The surface of ribosome maturation factor RimM covered by this minibinder was a patch of hydrophobic side chains on β-strands, bordered by two glutamates, a loop of small residues and the C-terminal tail. The binder, 63 residues long, lay against it with two helices. All structures, and the direction of every change in binding, were computed predictions that no experiment checked.

Target sequence: MKPRRMVPPVTPSDETGSPLTGEPVFLIVGKLRRPHGLAGEVLMEVITDFPERMRSGRELFIGETHVPIHLERTRKNPPFLLLKFRDIDTPEEVGKFRNCMVYVRADSLPKLPEGEYYQHQMIGLKVLTEEGQSLGILTEVVETGANDVYIVTGEDGKEILLPAIREVILSVNLAEKTMTVRPQIWQD

Starting binder: QRAEYRRMRRIARFYVRQLRAAALAQDPEGLRQVEATIESLAAANPNFRRALSEFDDLLRRLR

In silico complex, binder last:
Amino acid sequence: MKPRRMVPPVTPSDETGSPLTGEPVFLIVGKLRRPHGLAGEVLMEVITDFPERMRSGRELFIGETHVPIHLERTRKNPPFLLLKFRDIDTPEEVGKFRNCMVYVRADSLPKLPEGEYYQHQMIGLKVLTEEGQSLGILTEVVETGANDVYIVTGEDGKEILLPAIREVILSVNLAEKTMTVRPQIWQD
Amino acid sequence: QRAEYRRMRRIARFYVRQLRAAALAQDPEGLRQVEATIESLAAANPNFRRALSEFDDLLRRLR
């Protein structure tokens, strides 16, 4: 008898029936380019906002099949990072991963302080006013050097921009995938 | 570099339009709040500051 596979709910169930154990959520951190040197280093095009977290011992996943591999060391080679994977010691070995995407598991990221969130937790949230009116889906987080700006895209394709400050961003409910906001938006 | 500038221009356009809309609504508190947002972004982001100048004509018409 084969067990039935079910898609996990958006909000995880607690103790009843257990949600289906789905595949891990993988986040892209970069794209492998050409091998570099003779010792198995490879250039990675940086996609992650947190390249400093690419540290020795980190478990990474390569390609569409998410092959697990461990990072041995990282060095800067702007605009790239140079990665050395554990037990991959020649350019021929690492060259097999050329043009593959590199991922981390979302659940391997450090917990953030209350009220702080990773971009992947924010992208896709349904953005609602205090009154429950939908403004759209959060599609982009833009770092500005000041507070971040959240770009919310409505069904009509119009964009609403929200500064990521306490007066505007009232709450985030990751289980329901919602964000409640108090925008100051005038129709033009 | 061009992608960053384009993102800042999108943001600048949005807030300049919000500034105009607040002025037309005769909402002086809202006007001050949007102005403060624009000033904060311009102080922190050179690309935003430069992109803001593309909207000088629109800003002048608020006078």

On the binder's first helix, Ile11 and Phe14 covered the hydrophobic patch around target Leu161, while Arg10 formed salt bridges with target Glu140 and Glu159. Binder Leu41, Ala44 and Asn45 met the target's Thr144–Ala146 loop. Each design was made from the best one so far, called the parent. Below, residues numbered above 63 always belong to the target, and lower numbers belong to the binder unless stated otherwise.

## Design 1: D27S+A44R+N45F

With D27S+A44R+N45F, the modelled interface deteriorated sharply. In the parent, Ala44 rested against Gly145 and Ala146, and Asn45 hydrogen-bonded to the Thr144 backbone. Phenylalanine cannot make that side-chain bond, and arginine may have crowded the loop, but the variant could not be placed reliably, so these explanations remained guesses.

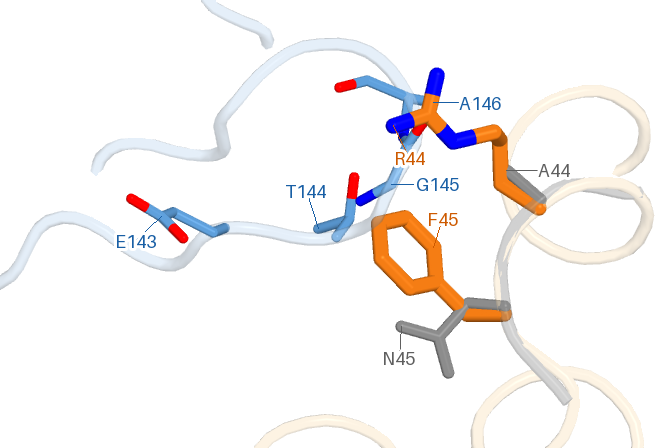
A44R and N45F laid onto the parent's pose near target Thr144 to Ala146, with old side chains gray, new ones orange and target residues blue. Dashes in these pictures mark polar contacts in a single prediction; the discussion ignores those that don't recur across predictions.

## Design 2: E4R+N45S

E4R+N45S was predicted to be deleterious. Binder position 4 made no lasting contact in either form. Ser45 only grazed Thr144 and lacked the asparagine's backbone hydrogen bond, suggesting that serine was too short to reach.

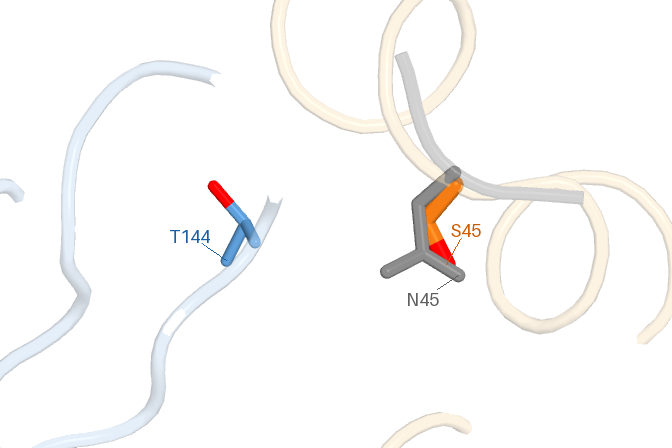
N45S beside target Thr144.

## Design 3: A21T+G30V

The modelled interface deteriorated with A21T+G30V. Thr21, on the first helix, settled against Gln187, which alanine had only brushed, and Val30, on the second, reached Ile185. These added contacts did not explain the decline.

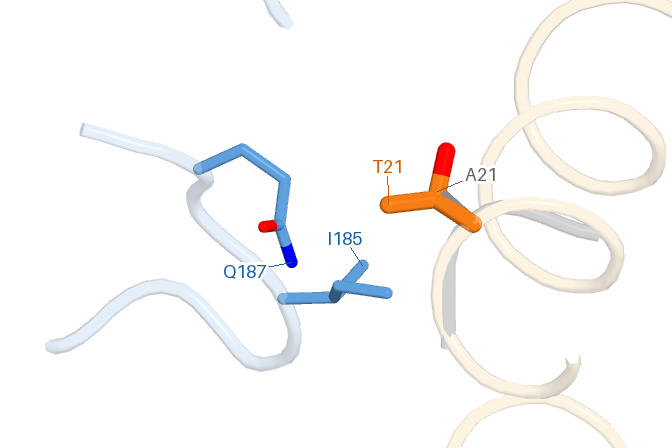
A21T near target Ile185 and Gln187, with the parent laid onto the new pose.

## Design 4: I11T+R17M

I11T+R17M was predicted to be strongly deleterious, and no dependable bound arrangement emerged. Ile11 had nestled among Val142, Val149 and Leu161, whereas Arg17 had no consistent partner. Putting a smaller, polar threonine into that hydrophobic patch was the likelier cause, although neither mutation was tested alone.

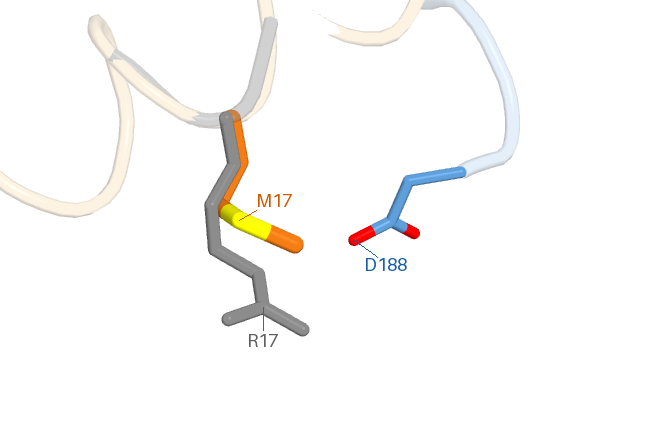
R17M laid onto the parent's pose near target Asp188.

## Design 5: R7M+R17K+A21L

R7M+R17K+A21L, all on the first helix, improved the modelled interface and became the parent. Met7 kept the arginine's contact with Val142, and Lys17 still had no regular partner. Leu21 now lay along Trp186, Gln187 and Asp188. Elsewhere, Tyr15 gained a hydrogen bond to the Leu161 backbone and Gln33 met Gln184. Leucine's longer nonpolar reach toward the tail plausibly helped, but the gain belonged to the three mutations together.

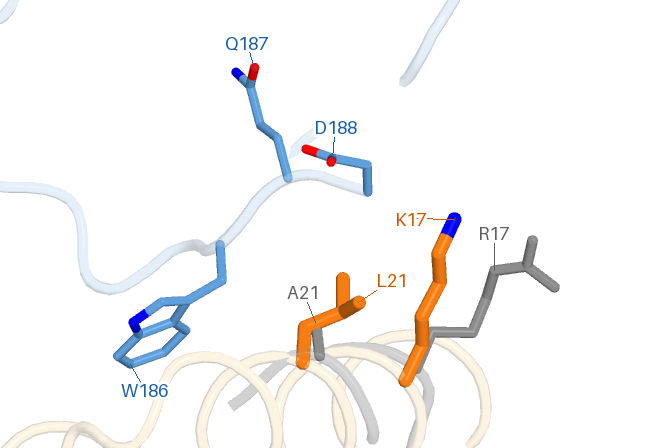
A21L and R17K beside target Trp186, Gln187 and Asp188.

## Design 6: G30M

On its own, G30M was predicted to be deleterious. Gly30 had skimmed Trp186, while methionine pressed against Gln184 and Ile185. Ala25 picked up Trp186, but Gln18 lost it, and Leu21 lost Gln187 and Asp188. A side chain here seemed to shift the tail into a less favorable position.

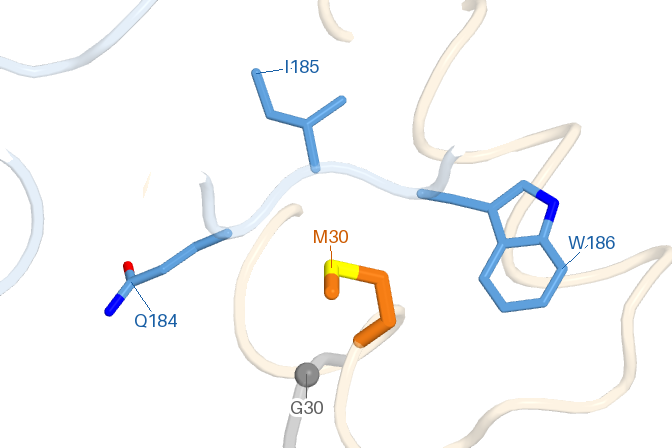
G30M with target Gln184, Ile185 and Trp186.

## Design 7: A22S+D27V

After A22S+D27V, the modelled interface deteriorated. Both original residues had touched Trp186, with Asp27 also hydrogen-bonding to it from the loop between the helices. Ser22 merely brushed Ile185, and Val27, whose side chain cannot accept a hydrogen bond, lost steady contact. Gln18 and Leu21 also let go of Trp186, a loss that a new Thr37–Gln184 hydrogen bond apparently could not offset.

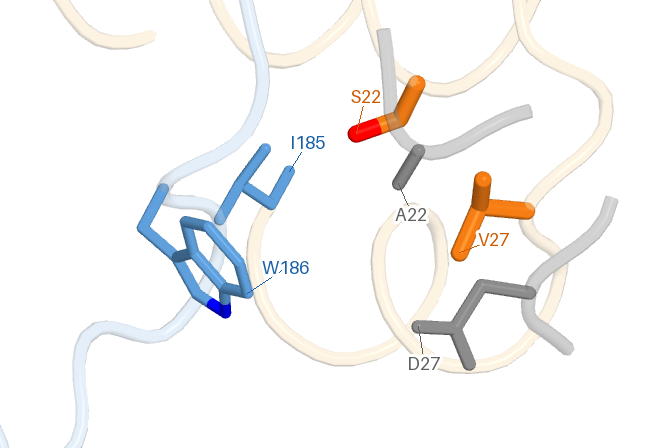
A22S and D27V near target Ile185 and Trp186.

## Design 8: S40D

S40D was predicted to be beneficial and was carried forward. On the second helix, Ser40 had scarcely reached Ala146, but aspartate formed a salt bridge with target Arg4. The Ala36 backbone and Thr37 also gained hydrogen bonds to that arginine, while Gln33 lost one to Gln184. The negative charge probably helped draw the target's N-terminal segment against the binder.

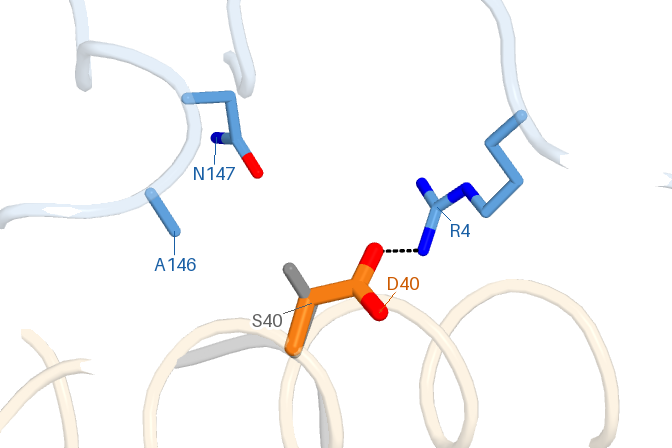
S40D with target Arg4, Ala146 and Asn147.

## Design 9: Q33F

Q33F left the modelled interface essentially unchanged, so the parent stayed. In place of glutamine's light contacts, phenylalanine lay against Pro163, Ile165, Glu167, Val168 and Gln184, and its backbone bonded to target Arg4. Losses may have cancelled these gains: Gln18 stopped packing against Trp186, and the hydrogen bonds from Ala36 to target Arg4 and from Thr37 to Gln184 disappeared.

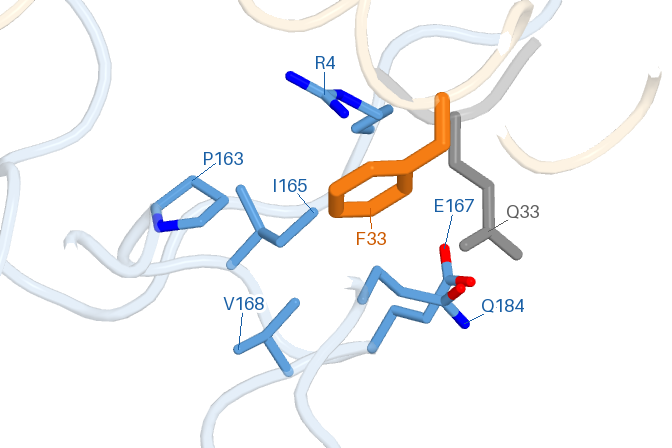
Q33F among target Arg4, Pro163, Ile165, Glu167, Val168 and Gln184.

## Design 10: F14Y+Q33L

F14Y+Q33L was predicted to be neutral and was not kept. Tyr14 preserved the ring's packing against Ile160 and Leu161 and added a hydrogen bond to the Leu161 backbone, while Leu33 leaned on Gln184. Perhaps offsetting this, Gln18 lost Ile185 and its bond to the Trp186 backbone, and Thr37 lost Pro163.

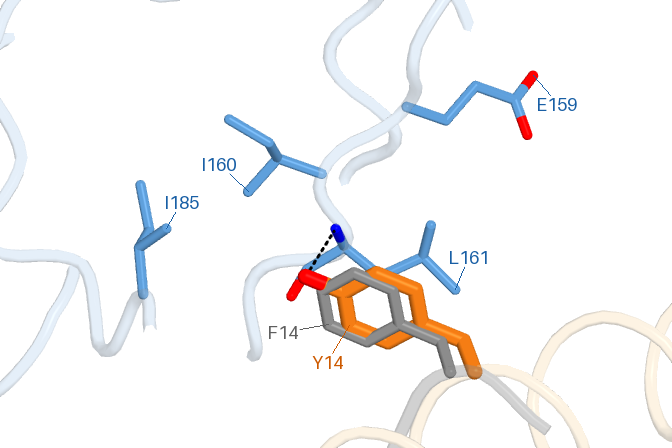
F14Y near target Glu159, Ile160, Leu161 and Ile185.

## Design 11: A22L

A22L made the modelled interface deteriorate severely. Ala22 had sat against Trp186, whereas leucine met Ile185 instead. Trp186 also lost its packing with Gln18 and its hydrogen bond with Asp27, and Tyr15 no longer packed against Leu161. Alanine's methyl group probably offered a nonpolar surface while leaving room for the tryptophan ring.

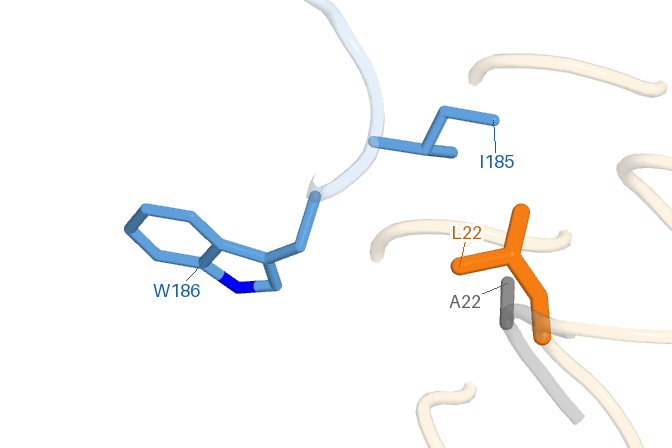
A22L beside target Ile185 and Trp186.

## Design 12: A36M

The prediction for A36M was neutral, and the parent was retained. Methionine still touched target Arg4 and also reached target Met1. Position 36 lost its backbone hydrogen bond to the arginine as Gln33 gained bonds to it, which looked like an even exchange.

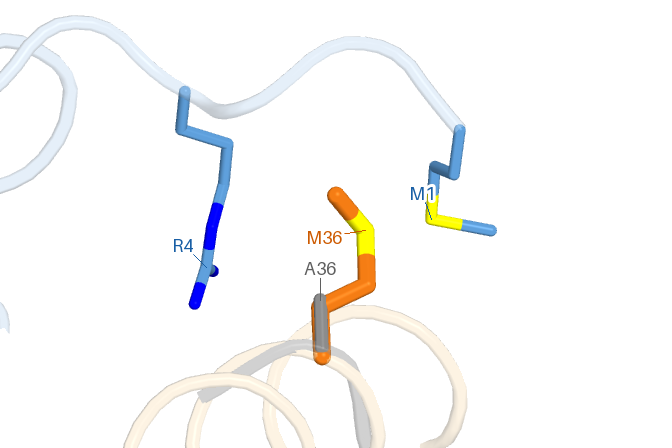
A36M with target Met1 and Arg4.

## Design 13: F14Y+L41I

The modelled interface improved with F14Y+L41I, which became the parent. Tyr14 again added a hydrogen bond to the Leu161 backbone while keeping its aromatic packing, and Ile41 rested on Thr144 as leucine had. Gln33 replaced Thr37 in bonding to Gln184, and Gln18 lost Ile185. Because F14Y had been neutral alongside Q33L, the accompanying mutation seemed to matter, and tyrosine could not take sole credit.

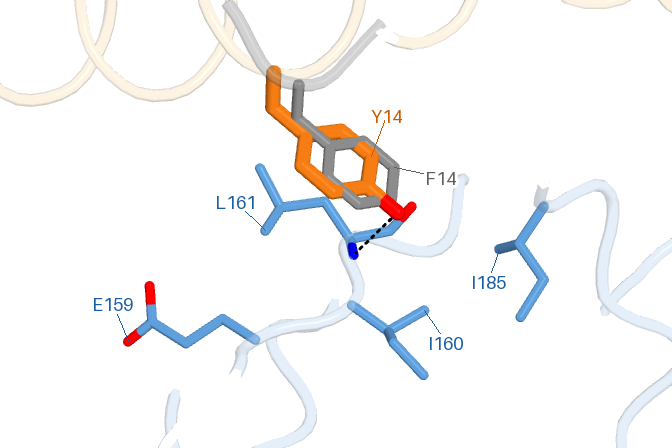
F14Y with target Glu159, Ile160, Leu161 and Ile185.

## Design 14: G30S+I41L+A44V

G30S+I41L+A44V was predicted to be deleterious. Positions 41 and 44 kept their partners in the target loop. Ser30 bonded to the Gln184 backbone and touched Ile185, and other contacts to those two residues appeared, but Gln18, Leu21 and Ala22 all lost Trp186. Even a small side chain at position 30 may have displaced the tail, though the other two mutations could also have contributed.

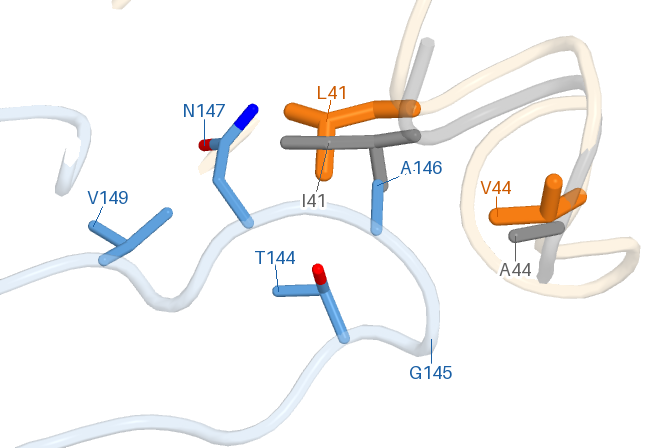
A44V and I41L near target Thr144 to Asn147 and Val149.

## Design 15: V34Y+T37V

V34Y+T37V made little difference to the modelled interface and was set aside. Position 34 traded Trp186 for packing and a backbone hydrogen bond at Gln184, while position 37 traded its bond to target Arg4 for nonpolar contact with Pro163. Met7 and Tyr15 packed more widely, but the Arg10–Glu140 salt bridge and the Tyr14 and Asp27 hydrogen bonds were lost. Gains and losses apparently balanced.

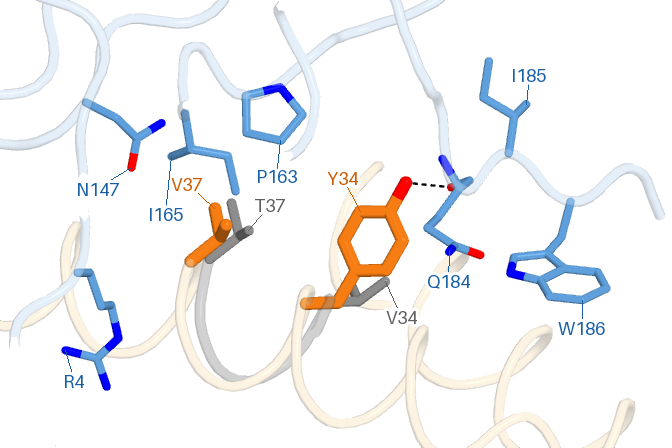
T37V and V34Y among target residues including Arg4, Pro163, Gln184 and Trp186.

## Design 16: Q18W+G30F

Q18W+G30F was predicted to be highly deleterious. Trp18 kept contact with Trp186, and both new rings met Ile185. However, Leu21 lost Trp186 and Asp188, and Ala22 lost Trp186 too. The two bulky side chains probably crowded the space in which the tail had lain.

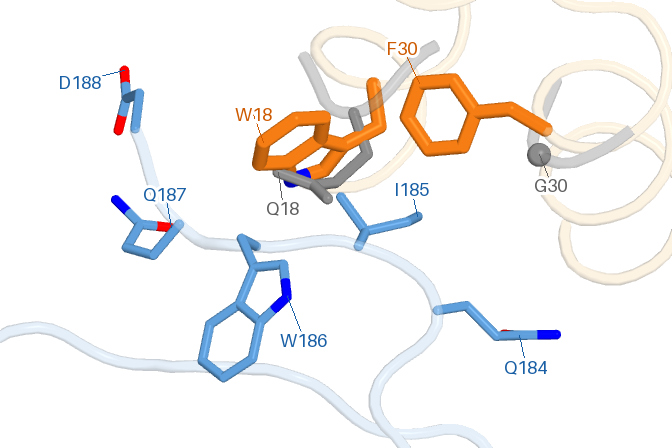
Q18W and G30F beside target Gln184 to Asp188.

## The final design

The best design overall was design 13, carrying R7M+F14Y+R17K+A21L+S40D+L41I. Its interface was modelled with confidence and predicted to be far better than the starting one. In this model, Lys17 also formed a salt bridge with Asp188.

Final binder: QRAEYRMMRRIARYYVKQLRLAALAQDPEGLRQVEATIEDIAAANPNFRRALSEFDDLLRRLR

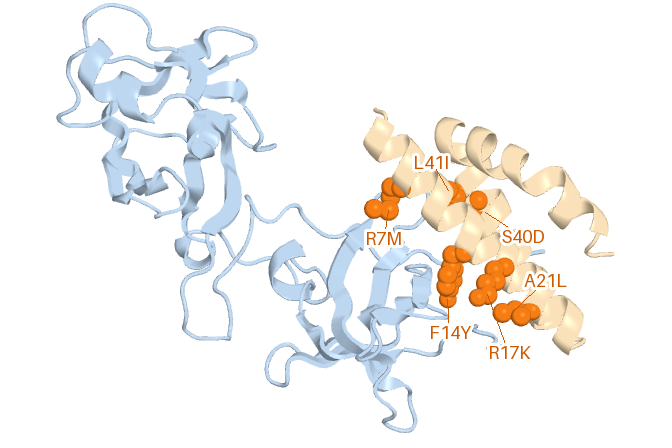
The final complex, with the target pale blue, the binder pale orange and side chains that differ from the start shown as orange spheres.

## What this target wanted from a binder

The predictions favored nonpolar and aromatic side chains over the target's strands: Met7 and Ile11 for packing, and Tyr14 and Tyr15 for both packing and hydrogen bonds to the Leu161 backbone. Complementary charges lined the edges, with Arg10 facing Glu140 and Glu159, Lys17 facing Asp188, and Asp40 facing target Arg4. The last was the only gain traced to a single mutation. At the Thr144 loop, the favored arrangement combined nonpolar Ile41 and Ala44 with hydrogen-bonding Asn45.

The models also favored a snug seat for target Trp186, built from Gln18, Leu21, a small Ala22, Val34 and hydrogen-bonding Asp27, with glycine left at position 30. Every design that replaced that glycine fared worse despite gaining contact there with Ile185. The predictions argued against crowding this seat and, more tentatively because those mutations came in groups, against a polar residue at position 11 or the loss of Asp27 or Asn45.